User: The target is the alanine, arginine and proline rich protein from Mycobacteriaceae.

Target sequence: MAFADAALRRVLEVIDRRRPVTQLRPLITPALTDTVLGLSRVPQSAAARLRRVRLRMVDGDDGPAAEVFGTYTRGPRVRAIAARITQEGERWRIVALEIG

Starting binder: KKKKKKKKKKKKLKEYAKVIFIFLRALFFMFEDLYLKLVKGKISKKEAKREEEEIMDMFKDFQELFSDFLKELKEFLQ

Folding the sequences together gives this model.
Amino acid sequence: MAFADAALRRVLEVIDRRRPVTQLRPLITPALTDTVLGLSRVPQSAAARLRRVRLRMVDGDDGPAAEVFGTYTRGPRVRAIAARITQEGERWRIVALEIG
Amino acid sequence: KKKKKKKKKKKKLKEYAKVIFIFLRALFFMFEDLYLKLVKGKISKKEAKREEEEIMDMFKDFQELFSDFLKELKEFLQ
């Protein structure tokens, strides 16, 4: 749970240009880093505030994996963020990311 | 230009729908997992109540997301 909350929070903060991408890069894949940077180029109407994060362990093809589901707000709007994380050695990494 | 703007909005709707389907799948698995734990007796009554409350909270979040999605879809179809 701690990794999932921290990782999603950093994704949202990078998109909002409130956190340098270097602090997110070790937590996600290179392809997803480019996606997040692309999203950060669009000005946001309000700061994202992570509201709720839930995690469900799943059987991964290459070992332990989890599906992560979060809600966040931008002003009065509630939106969703979803991710898949995998354990690579002792570290978790986001390998799939959908932001609604 | 109108064609290009509509194509961009269609892509945004597709991403929105994808996240909604992922969220709905999570709700379904959480319910199924709770049901199986209850049937097998692998969960205490207190733990089961906590999981039920989490499922309900997630369902409420889903209702908000789905409502917003339908609004976006209606605007796209006009």
């Amino acid at each position: 749970m701690a990794f999932a909350d921290a990782a999603l929070r950093r994704v949202l903060e990078v998109i909002d240009r409130r956190r340098p991408v270097t602090q997110l890069r070790p937590l996600i894949t290179p392809a997803l880093t480019d996606t997040v940077l692309g999203l950060s180029r669009v000005p946001q109407s309000a700061a994202a505030r992570l509201r709720r994060v839930r995690l469900r362990m799943v059987d991964g093809d290459d070992g332990p994996a989890a599906e992560v589901f979060g809600t966040y707000t931008r002003g009065p709007r509630v939106r969703a963020i979803a991710a898949r994380i995998t354990q690579e050695g002792e570290r978790w990494r986001i390998v799939a990311l959908e932001i609604g | 230009k109108k064609k290009k703007k509509k194509k961009k909005k269609k892509k945004k709707l597709k991403e929105y729908a994808k996240v909604i389907f992922i969220f709905l799948r999570a709700l379904f698995f959480m319910f199924e997992d709770l049901y199986l734990k209850l049937v097998k007796g692998k969960i205490s009554k207190k733990e089961a109540k906590r999981e039920e409350e989490e499922i309900m909270d997630m369902f409420k979040d889903f209702q908000e997301l789905f409502s917003d999605f339908l609004k976006e879809l209606k605007e796209f179809l006009q």

All structures and outcomes here are computed predictions, not measurements.

What happens with the binder swaps E54→R and D57→Q?

Advisor: This variant is predicted to bind more weakly, so the start remains the baseline. Neither has a reliable pose. Both swaps remove negative charge from helix 2, which may suit an arginine-rich target poorly.

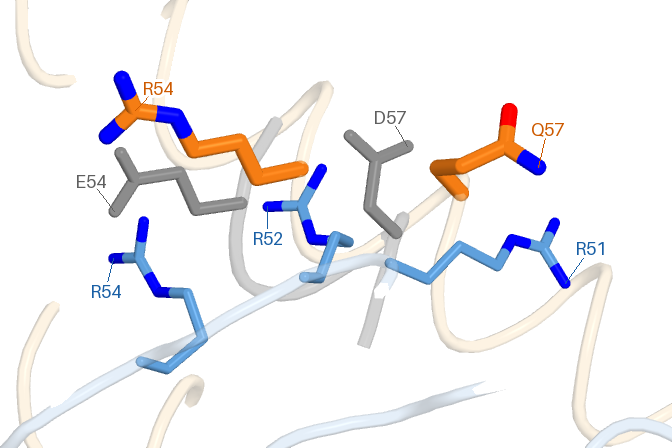
E54→R and D57→Q near target R51, R52 and R54, with old side chains gray, new ones orange and target residues blue. Throughout, dashed lines are the polar contacts of just the one model drawn; the text counts only contacts that most of the models share.

User: What about F23→D with E64→S?

Advisor: It scores below the baseline. Helix 1 trades an aromatic ring for a charge and helix 2 loses an acid, but with both poses uncertain, contacts cannot explain the drop.

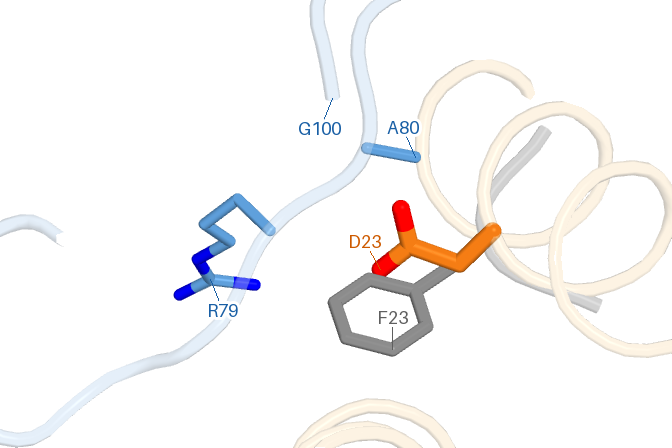
F23→D with target R79, A80 and G100, the old binder laid onto the new pose.

User: And E15→K with Y16→K?

Advisor: The prediction is essentially unchanged, and the baseline stays. Making helix 1 more positive still leaves the binder without a settled position.

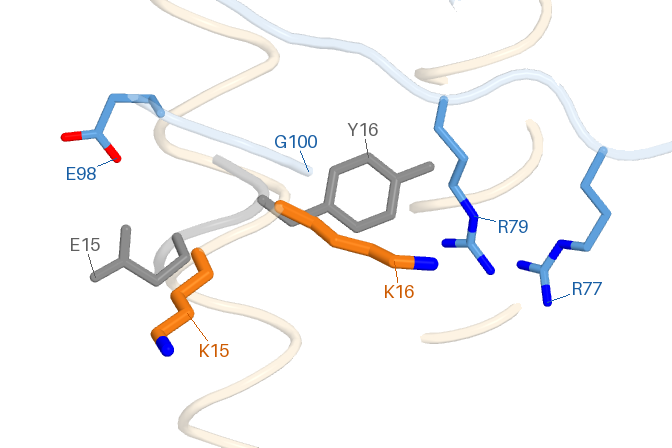
E15→K and Y16→K with target R77, R79, E98 and G100.

User: How do I22→S and M30→K fare?

Advisor: They score about level with the baseline and are not kept. Where the start has no dependable contacts, S22 hydrogen-bonds to target E98, while K30, also on helix 1, finds no lasting partner.

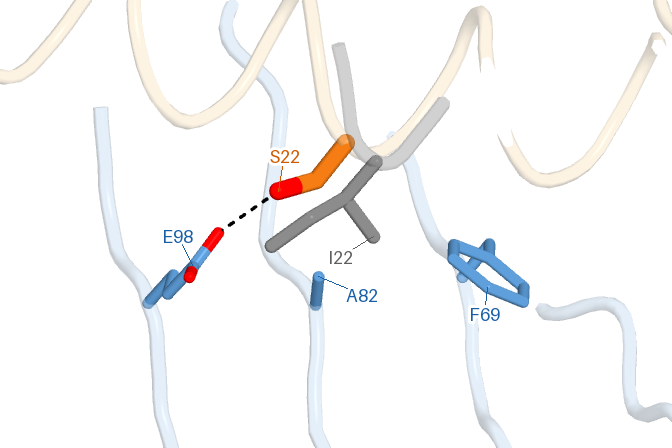
I22→S with target F69, A82 and E98.

User: What do A26→M and E72→A do?

Advisor: Predicted binding hardly moves, so the start stays. The longer M26 on helix 1 reaches target F69, while A72 on helix 2 holds no consistent contact.

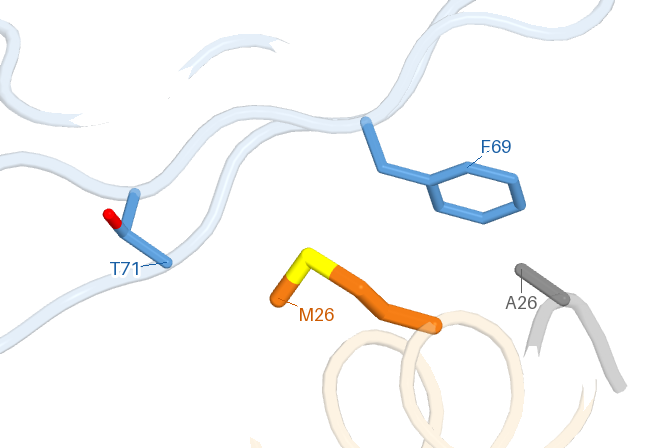
A26→M with target F69 and T71.

User: What about I22→F with D61→N?

Advisor: This is expected to be a weaker binder. It adds bulk to helix 1 and removes an acid from helix 2, but the pose stays unresolved and the cause unclear.

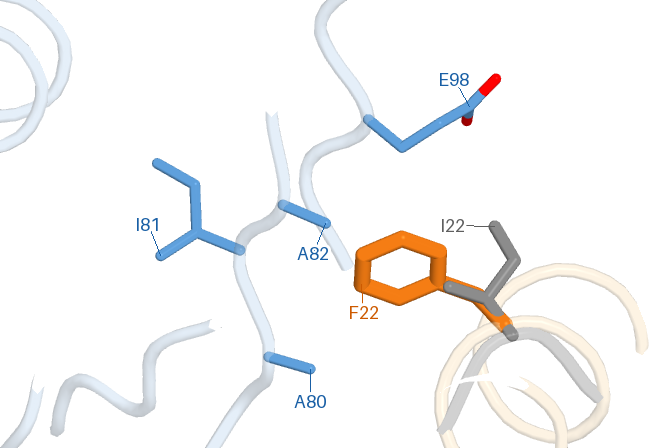
I22→F with target A80, I81, A82 and E98, the old binder laid onto the new pose.

User: And M58→F with L65→M?

Advisor: The variant is predicted to bind more tightly and becomes the baseline. A defined pose emerges, with both helix 2 residues on the target's strands. F58 rests against target R52, F69 and T71, and M65 against V78. A rigid ring plausibly suits that aromatic patch and the arginine's hydrocarbon stem, though either swap could be responsible.

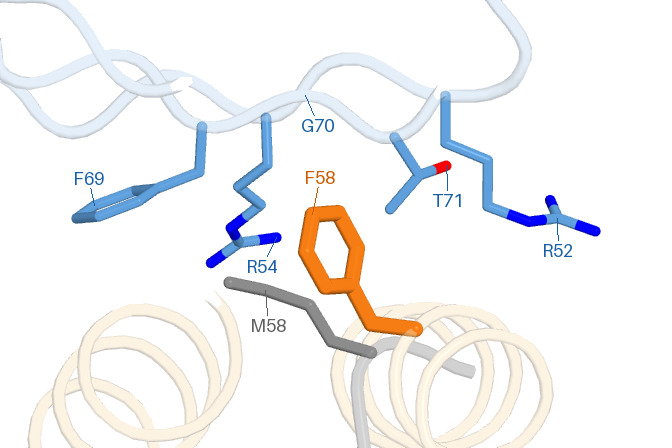
M58→F with target R52, R54, F69, G70 and T71.

User: How do A26→Y and E64→D compare?

Advisor: They score below the new baseline, and the pose becomes uncertain. In the baseline, binder A26 touches target F69, while E64 forms a salt bridge with target R51 and leans on V78. Tyrosine may be too bulky, or aspartate too short.

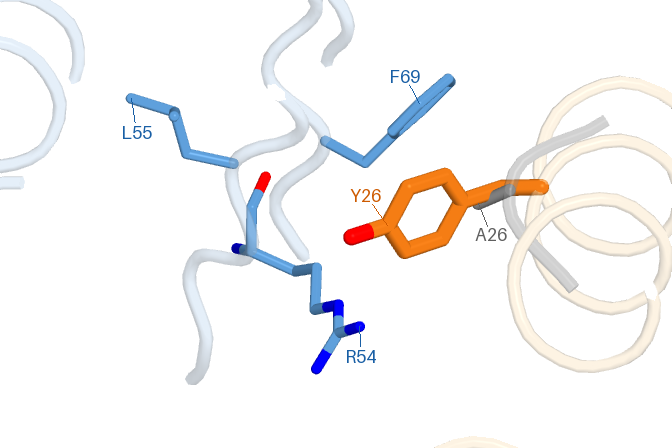
A26→Y with target R54, L55 and F69, the variant laid onto the earlier design's pose.

User: What about F23→Y with E64→I?

Advisor: Predicted binding is much weaker, with no trustworthy pose. The baseline's F23 nestles against target T71, V78 and A80, where an added hydroxyl may fit poorly. Isoleucine also cannot replace the binder's salt bridge from E64 to target R51.

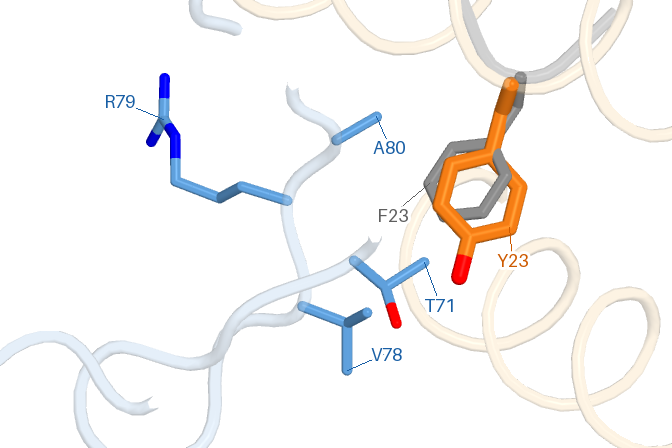
F23→Y with target T71, V78, R79 and A80.

User: And K12→D with A26→I?

Advisor: This scores far above the baseline and replaces it. Binder K12 sat near target R77, positive against positive; D12 removes that repulsion while only grazing the arginine. I26 keeps alanine's contact with target F69 and adds A82, plausibly filling hydrophobic space. Binder I22, F29 and M30 gain contacts with target I99, V58 and F69 respectively, while binder K18, V19 and R25 lose some packing. The two swaps' shares cannot be separated.

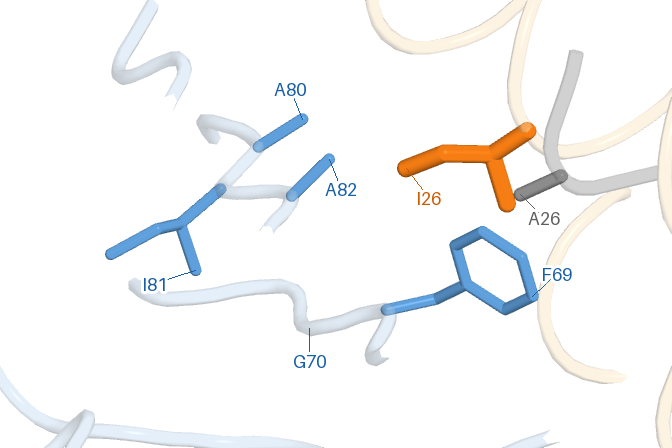
A26→I with target F69, G70, A80, I81 and A82.

User: What happens with I22→N and E51→F?

Advisor: A much weaker binder is expected, and its placement is unreliable. Binder I22 lay against target A80, E98 and I99, and binder E51 paired with target R56. Polar asparagine probably packs less well, and phenylalanine cannot form the salt bridge.

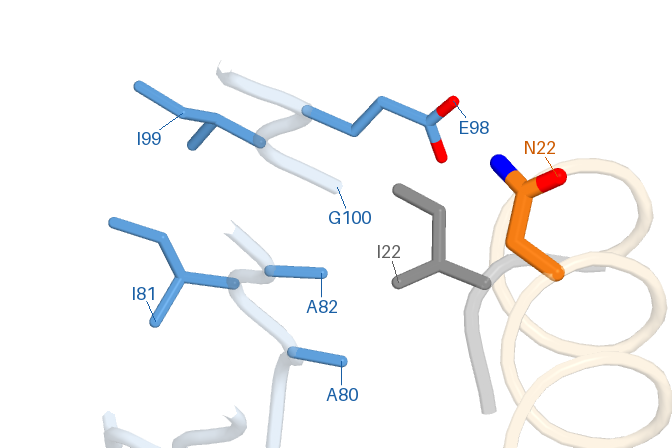
I22→N with target A80, I81, A82, E98, I99 and G100, the variant laid onto the earlier design's pose.

User: How about K37→L with E72→K?

Advisor: The pair falls far below the baseline. Replacing binder K37 removes a like charge near target R56, but replacing E72 breaks a salt bridge to target R77, and neither new residue holds a contact. Binder D68 picks up R77, while K18, I26 and F29 lose contacts. The charge reversal is a plausible cause, though it is not isolated.

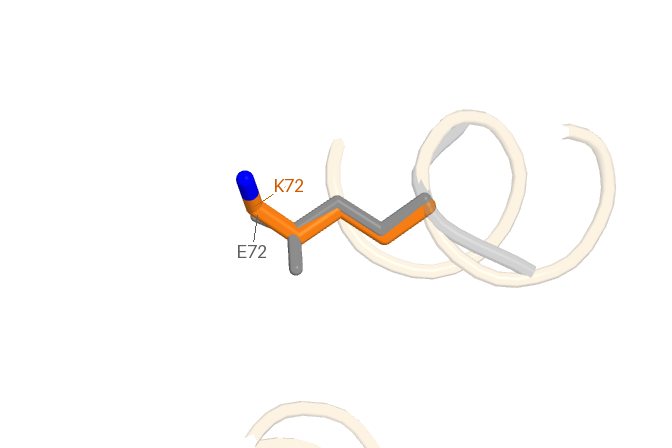
E72→K, with the old binder laid onto the new pose and no target residue close enough to draw.

User: And I26→L with F58→L?

Advisor: These are predicted to bind far more weakly. Binder F58 spans target R52, R54, F69, G70 and T71, whereas L58 only brushes R52. L26 keeps target F69 but trades A82 for R54. Hydrophobicity alone seems insufficient, and shape probably matters.

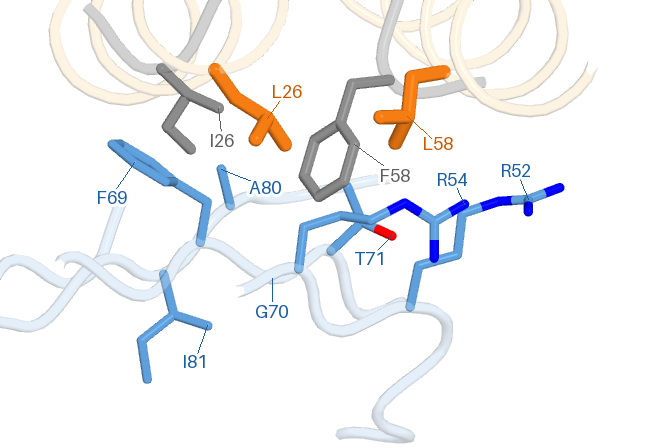
F58→L and I26→L with target R52, R54, F69, G70, T71, A80 and I81.

User: What if F58→L comes with F29→Y?

Advisor: That scores far below the baseline, without a dependable pose. Besides losing the ring at 58, it adds a hydroxyl to binder F29, which rested on target R56, V58, E67 and F69. Two large drops sharing F58→L point toward that swap, without proving it.

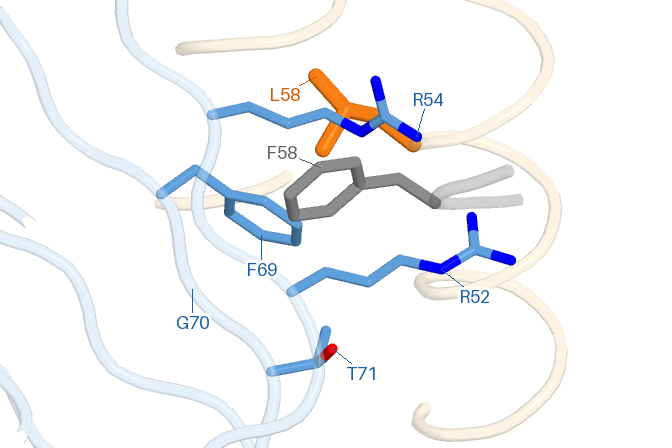
F58→L with target R52, R54, F69, G70 and T71.

User: What about M30→G with F58→Q?

Advisor: The variant is expected to be a far weaker binder, and its pose is unresolved. Both original side chains touch target F69. Glycine removes one and can destabilize a helix, while polar glutamine is unlikely to match the ring's broad packing.

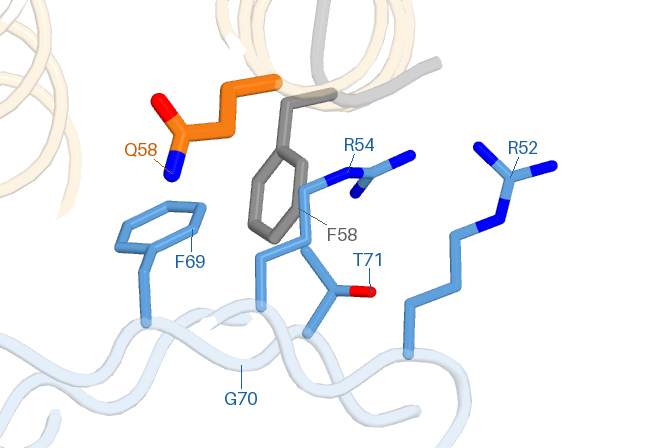
F58→Q with target R52, R54, F69, G70 and T71.

User: And K18→R with D68→Q?

Advisor: This is predicted to bind more tightly and becomes the baseline. R18 keeps lysine's hydrogen bond to the backbone of target I99 and adds contact with G100. Binder D68 only skimmed target P76, while the longer Q68 lies against P76 and R77. Extra reach may help at either position. Binder E15 also gains a salt bridge to target R79 and D12 settles against R77, though binder F29 loses target V58.

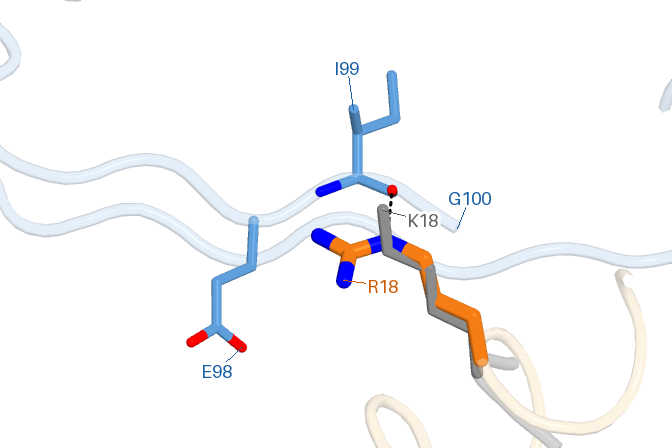
K18→R with target E98, I99 and G100.

User: Which design is best overall, and what does this target want?

Advisor: The best carries K12→D, K18→R, A26→I, M58→F, L65→M and D68→Q. It scores far above the start, with a confidently predicted interface.

Final binder: KKKKKKKKKKKDLKEYARVIFIFLRILFFMFEDLYLKLVKGKISKKEAKREEEEIMDFFKDFQEMFSQFLKELKEFLQ

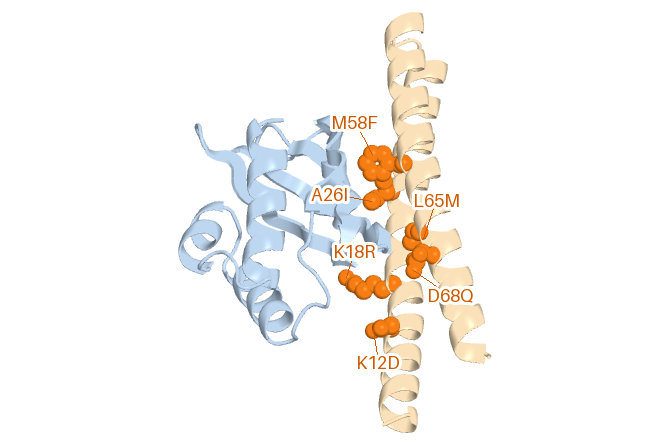
The whole final complex, with the target pale blue, the binder pale orange and side chains that differ from the start as orange spheres.

The predictions favor two helices laying a hydrophobic core across the target's strands. Binder F58, I26, F29 and M30 surround target F69, while F23 and M65 cover V78, and I22 meets A80 and I99. The case for an aromatic ring at 58 is the most repeated, although swaps always come in pairs.

Around that core, the predictions favor acids facing the target's arginines: binder D12 and E72 at R77, E15 at R79, D33 and E51 at R56, E54 at R54 and R56, D57 at R52, and D61 and E64 at R51. At the edges, long polar side chains fit, with binder R18 at the backbone of target I99, R25 at E98, and Q68 at P76 and R77.

The predictions argue against leucine or glutamine at binder position 58, tyrosine at 23, 26 or 29, and removing or reversing the acids that pair with target arginines.